# Editing a nanobody against carbonic anhydrase

Target, carbonic anhydrase: MIQAGTVVQSNVEPYHHFIALTSPNAADEVLFVTCSDARHFPFEPVRLHEGDHPFVVKETALVLKRTRRVAVAKIASNIPLHFARRTPLDAAVLQRLQAEAKASGRLPPAWIDDLP

Starting nanobody, numbered sequentially along the chain: QVQLQESGGGLVQPGGSLTLSCAASGYTGSIVVTGWFRQAPGKENEGVAAIRRNDGIATYADSVKGRFTISRDNAKDTVYLRMNSLKPEDTAIYYCASKARTRDLLDPTYYWGQGTQVTVSS

In silico complex, binder last:
């Protein structure tokens, strides 16, 4: 089940991690966010730090400019071949990321409605 | 341009073991990941296991962790699924699937085999 806080890792190089930032909306879509080394995205304001999740070994940016509304079925149909499922985010971490993304001004207004 | 041929299915008692094989032919150099899906009667396809071609790292569904092992022999373009401690709920048609390199990370397109039946029954 793909829900807010779901973490997957691509099985294709460079093996990026992705987060479902929202639960499925009425169209069964989530905001699907790429995680990348924060050094590559100095202007992305939403960050993960060591301790937030086992995959986070260095400061990591949520790349909001690459975020997409993605059908749950497209993500699920790629598990486990294209995506490996990982431990979900802790609720406190997820709530922080959602609040920061909403406040960032970086997402289209229509997508803000998908955030709690 | 990639053909997949499964083998090794059959009837086995609960607690038994089977090894499935998936031999790839054709334009196999483009494959980046190979794995197995299964479909039980009246159920949707379920991903079982996958293995990365370049470094051999494997991923498993929770339902099979500790019981199933996926492995590869790149020289033979063959992937294996060793299934131990089989349960009646493992009864399904098992399909080999492989994914070629693609620009769209969300493209769900796979090459598929024809399937092999695994039946676990006393």

All structures and binding effects here are computed predictions, not experimental measurements.

## R52F

Q: How does R52F affect recognition of the target?

A: Predicted recognition suffers. Arg52, in the binder's CDR2, rests against target Asn11 and Tyr15, whereas the phenylalanine candidate has no reliable pose. This polar patch may prefer a flexible hydrogen-bond donor to a rigid ring.

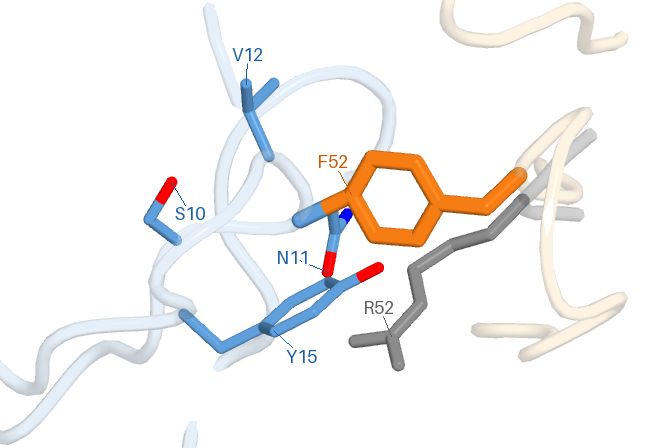
R52F near target Asn11 and Tyr15, with the old side chain gray, the new one orange and target residues blue. In every panel, a dashed line is a polar contact in that particular model; the discussion ignores those that don't recur across predictions.

## A100P

Q: Could A100P boost affinity?

A: Yes, predicted binding improves, and the edit is kept. Neither alanine nor proline at this CDR3 position touches the target consistently, so contacts do not explain the gain. Proline may help by stiffening the loop.

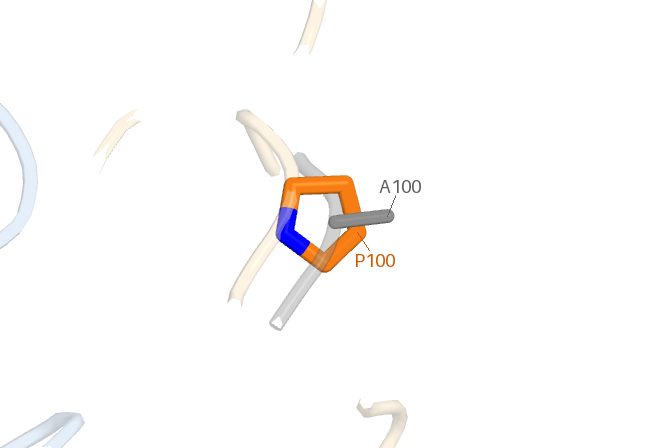
A100P, with no target residue close enough to draw.

## V33Y/G35W

Q: Does V33Y/G35W outperform the best design so far?

A: No, it is predicted to do far worse. In CDR1, Val33 contacts target Asn11 and Leu81, and Gly35 grazes Leu81. With two large rings here, no dependable pose emerges, perhaps because they crowd the space Leu81 occupies.

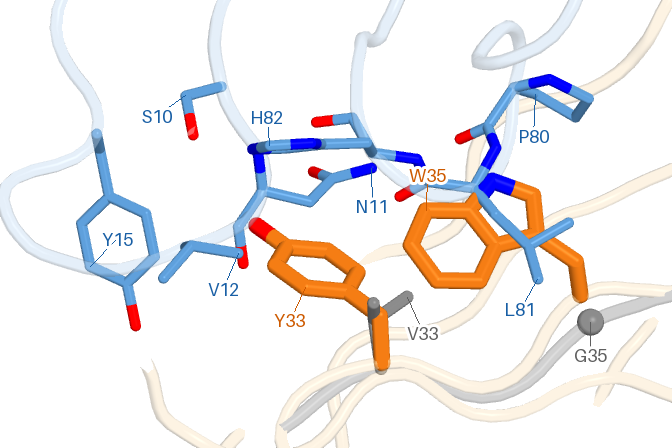
V33Y/G35W laid onto the earlier pose, near target Asn11 and Leu81.

## A97W/K99N/Y110E

Q: What does A97W/K99N/Y110E do to recognition?

A: Predicted recognition suffers badly. In CDR3, Ala97 skims target Leu81, Lys99 leans on His82, and Tyr110 lies against Leu81 while hydrogen-bonding to Asn78 and the His82 backbone. The candidate cannot be placed reliably. Added bulk, shorter reach or a charge beside nonpolar Leu81 could each contribute.

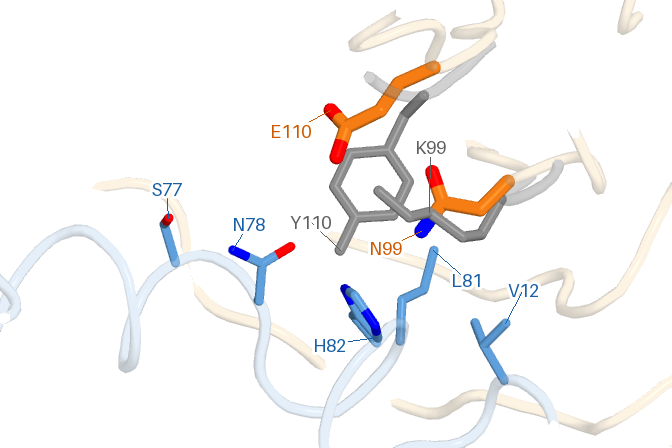
Y110E and K99N laid onto the earlier pose, near target Asn78, Leu81 and His82.

## K99W

Q: Could K99W strengthen binding?

A: No, it likely weakens it. Binder Lys99 lies against target His82, while the tryptophan candidate's pose is uncertain. A slender, flexible chain may fit where a broad ring cannot.

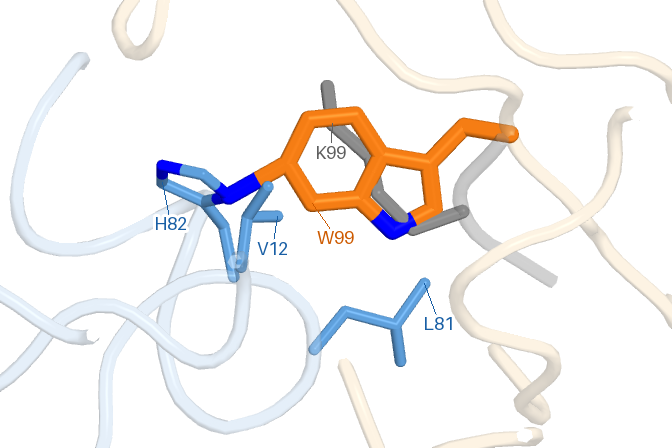
K99W near target Val12, Leu81 and His82.

## R52E/D104P/D107Y

Q: Is R52E/D104P/D107Y ahead of the best design so far?

A: No, it is predicted to fall far behind, without a dependable pose. Binder Arg52 hydrogen-bonds to target Asn11, Asp104 in CDR3 forms a salt bridge with target Arg68, and binder Asp107 brushes Asn78. Glutamate might relieve Arg52's repulsion from target Arg86, but it gives up a hydrogen-bond donor, and proline cannot keep the salt bridge. No single edit can be blamed.

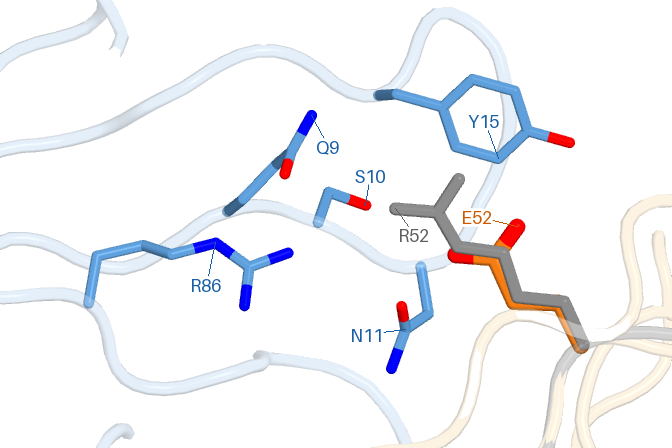
R52E laid onto the earlier pose, near target Asn11, Tyr15 and Arg86.

## V33L/P108F/T109S

Q: How is recognition affected by V33L/P108F/T109S?

A: Predicted recognition improves greatly, and all three edits are kept. Binder Leu33 retains valine's contacts with target Asn11 and Leu81, and position 109 makes no lasting contact either way. In CDR3, Pro108 has no regular partner, but Phe108 nestles against target Lys74, Asn78, His82 and Phe83.

Elsewhere, binder Thr59 gains hydrogen bonds to target Asn11 and the Pro80 backbone, while binder Leu106 leaves Val70 and Phe83. The new ring is a plausible contributor, though the edits arrive together.

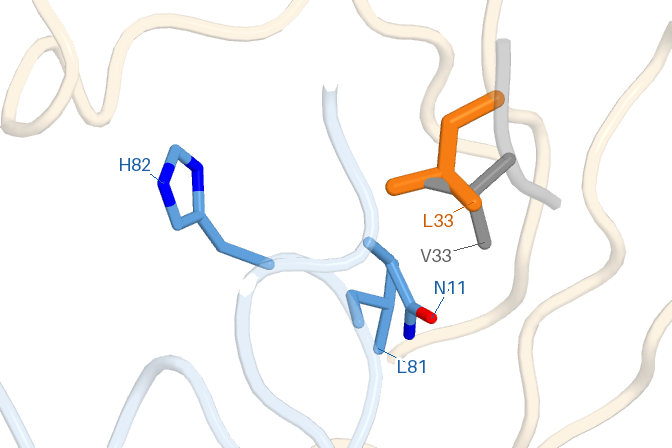
V33L near target Asn11, Leu81 and His82.

## F108N

Q: Could F108N raise affinity?

A: No, predicted binding drops sharply. Binder Asn108 offers a hydrogen bond to target Asn78 but loses the ring's broad packing. Binder Leu106 also shifts from target Phe18 and Phe32 back to Val70 and Phe83. This lone edit suggests that filling the site matters more than adding a polar bond.

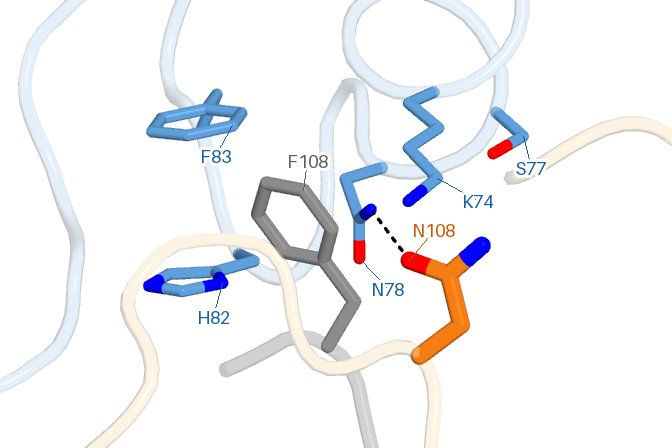
F108N near target Lys74, Asn78, His82 and Phe83.

## L105Y

Q: Does L105Y beat the best design so far?

A: No, predicted performance is on par, and leucine stays. Leu105 in CDR3 touches target Pro14, His16 and Phe18. Tyrosine keeps Phe18 and the backbone hydrogen bond to His82, trading the other contacts for a hydrogen bond to the target's Arg66 backbone. The exchange appears to balance.

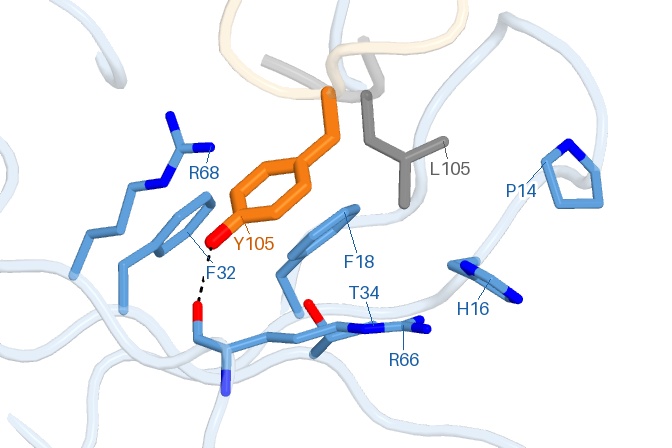
L105Y near target Pro14, His16, Phe18 and Arg66.

## L105Y/L106E

Q: What is the effect of L105Y/L106E on recognition?

A: Predicted recognition suffers. Binder Leu106 sits against target Phe18, Phe32 and Arg68. Glutamate replaces that packing with a salt bridge to Arg68, and binder Tyr105 now touches only Pro14. Since L105Y alone is neutral, the likely problem is a charge on this aromatic patch.

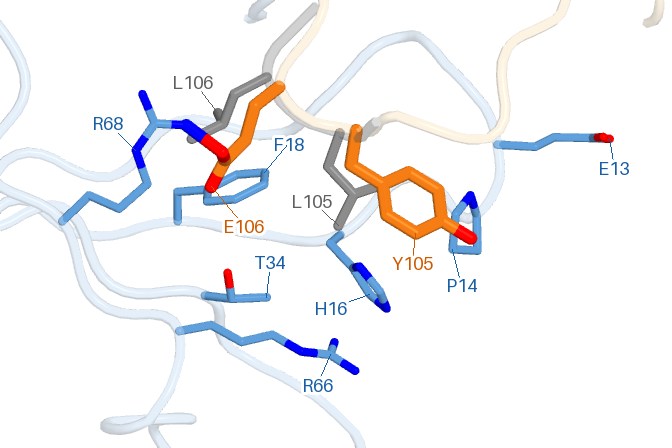
L105Y/L106E near target Pro14, Phe18 and Arg68.

## L33M/L106F/Y110F

Q: Could L33M/L106F/Y110F tighten binding?

A: No, it likely weakens it greatly. Binder Met33 keeps target Leu81 but loses Asn11, while Phe106 keeps leucine's partners and adds Val70. Binder Phe110, lacking a hydroxyl, loses the hydrogen bonds to target Asn78 and the His82 backbone. Binder Leu105 also loses its bond to His82. These polar losses may outweigh the extra packing and a new salt bridge from binder Arg101 to target Glu13.

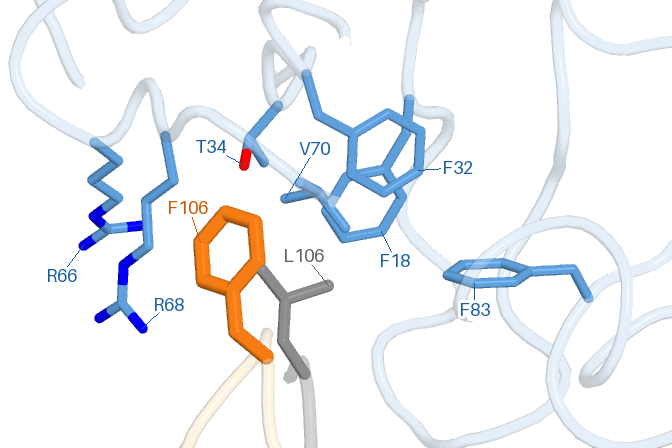
L106F near target Phe18, Phe32, Arg68 and Val70.

## R101P/T102V

Q: Does R101P/T102V outperform the best design so far?

A: Yes, it is predicted to, and both edits are kept. In CDR3, Arg101 has no lasting contact and Thr102 grazes target Val12. Their replacements only brush Val12, with Val102 also skimming Glu13, but binder Leu105 gains packing against target Ser10 and Val12. The pair may help by shaping the loop.

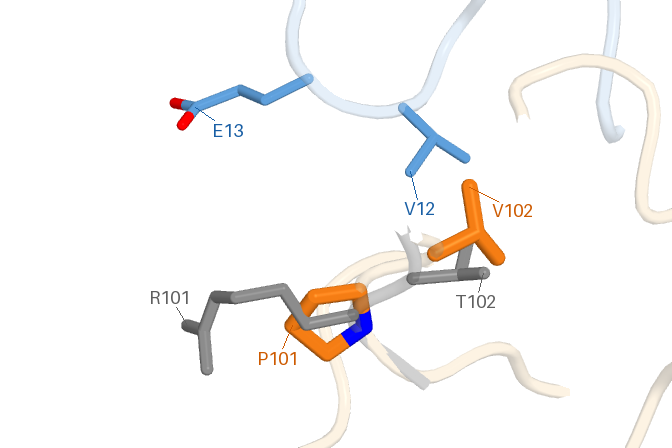
R101P/T102V near target Val12 and Glu13.

## A50L/K99Q/L105F

Q: How does A50L/K99Q/L105F change recognition?

A: Predicted recognition deteriorates sharply, leaving no trustworthy pose. Ala50 in CDR2 meets target Leu81, binder Lys99 touches Val12 and His82, and binder Leu105 spans Ser10, Val12, Pro14, His16 and Phe18. Crowding at Leu81 is possible, especially as a ring at 105 is tolerated in an earlier candidate, but the effects cannot be separated.

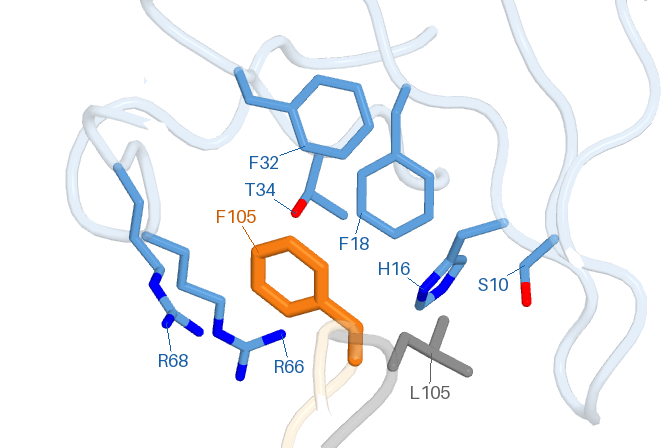
L105F near target Ser10, His16 and Phe18.

## D107Q

Q: Could D107Q boost binding?

A: No, binding likely stays level, and aspartate remains. Both side chains at this CDR3 position only graze target His82, so the charge seems to matter little.

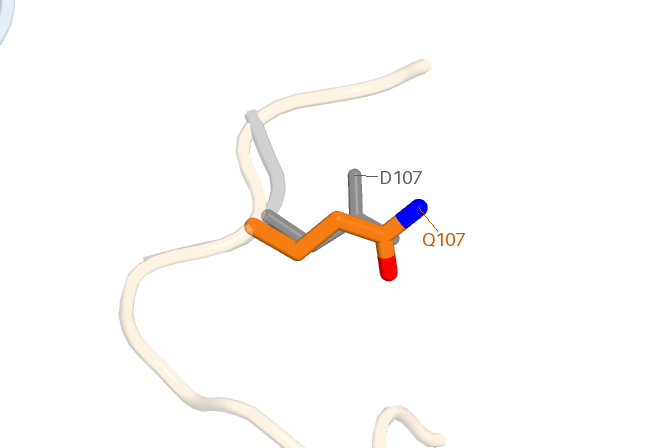
D107Q, with no target residue close enough to draw.

## L33F

Q: Does L33F improve on the best design so far?

A: No, the predictions are about even, and leucine stays. Binder Leu33 now touches only target Asn11, and phenylalanine adds Leu81 and His82. However, binder Lys99 loses His82 and binder Leu105 loses Ser10 and Pro14, which may cancel the gain.

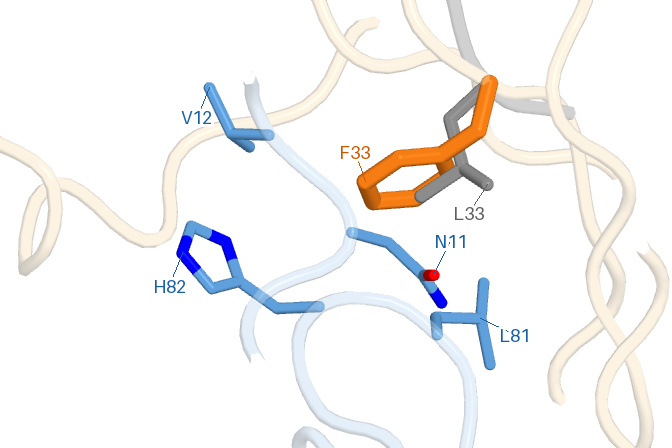
L33F near target Asn11, Leu81 and His82.

## G35M/L106Y/F108W

Q: What happens to recognition with G35M/L106Y/F108W?

A: Predicted recognition suffers greatly, despite new contacts. Binder Met35 presses on target Leu81, Tyr106 adds hydrogen bonds to the backbone of target Phe32, Thr34 and Arg66, and Trp108 trades Asn78 for Phe32 and Val70. Meanwhile, binder framework residue Phe37 loses Leu81, and binder Leu33 and Thr59 lose their links to Asn11. The combined bulk may unseat the rest of the interface.

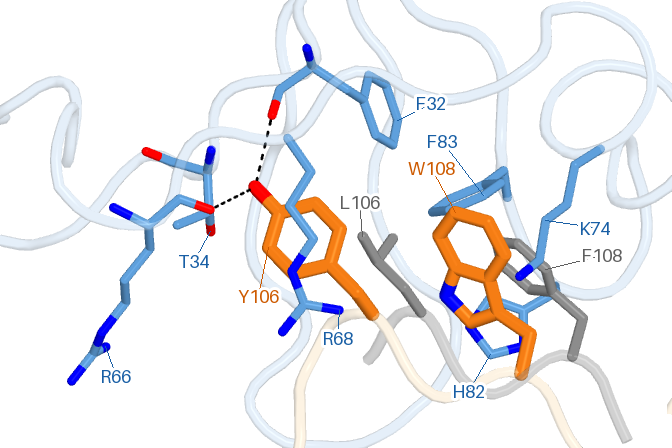
L106Y/F108W near target Phe32, Arg66, Lys74 and Phe83.

## A50G/T59V/Y110N

Q: Could A50G/T59V/Y110N increase affinity?

A: No, predicted binding falls steeply. Binder Gly50 hardly reaches target Leu81. In CDR2, Val59 touches target Pro80 but lacks threonine's hydroxyl, losing the hydrogen bonds to Asn11 and the Pro80 backbone. Binder Asn110 keeps none of tyrosine's contacts. All three edits remove interactions, so their shares are unknown.

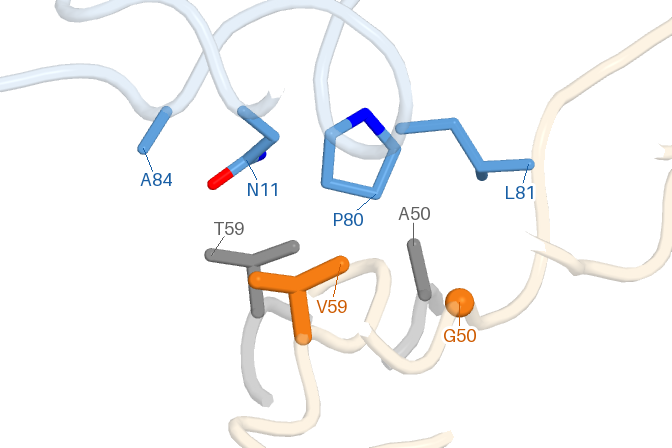
T59V and A50G near target Asn11, Pro80, Leu81 and Ala84.

## What the target wants

The overall best design carries V33L/A100P/R101P/T102V/P108F/T109S. It has a confidently modelled interface and is predicted to bind far better than the start.

Its sequence: QVQLQESGGGLVQPGGSLTLSCAASGYTGSIVLTGWFRQAPGKENEGVAAIRRNDGIATYADSVKGRFTISRDNAKDTVYLRMNSLKPEDTAIYYCASKPPVRDLLDFSYYWGQGTQVTVSS

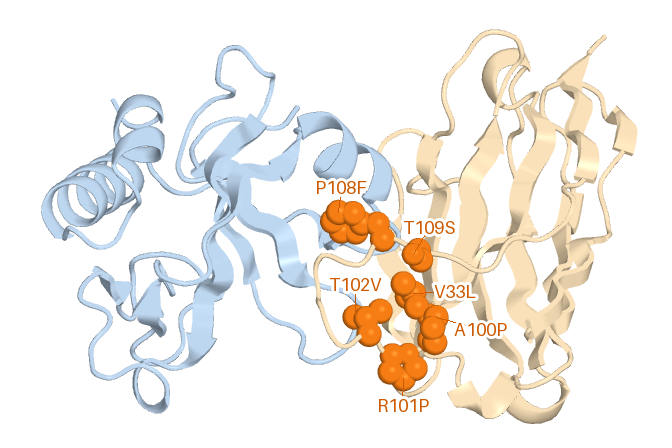
The final complex, with the target pale blue, the binder pale orange and changed side chains as orange spheres.

The predictions favor a hydrophobic CDR3 face: Phe108 against target Lys74, Asn78, His82 and Phe83, Leu106 on target Phe18 and Phe32, and leucine or tyrosine at 105. Proline at 100 and the Pro101/Val102 pair help with little direct contact.

Around target Leu81, they favor binder Phe37 beside small Gly35 and Ala50, with leucine or phenylalanine at 33 and slender Lys99 next to target His82. The favored design also keeps its polar anchors: binder Arg52 and Thr59 to target Asn11, Asp104 to target Arg68, and Tyr110 to target Asn78 and His82. Evidence for these comes mostly from combined edits.

The predictions discourage phenylalanine at 52, tryptophan at 99, a negative charge at 106, a small polar residue at 108, and enlarging several interface side chains at once.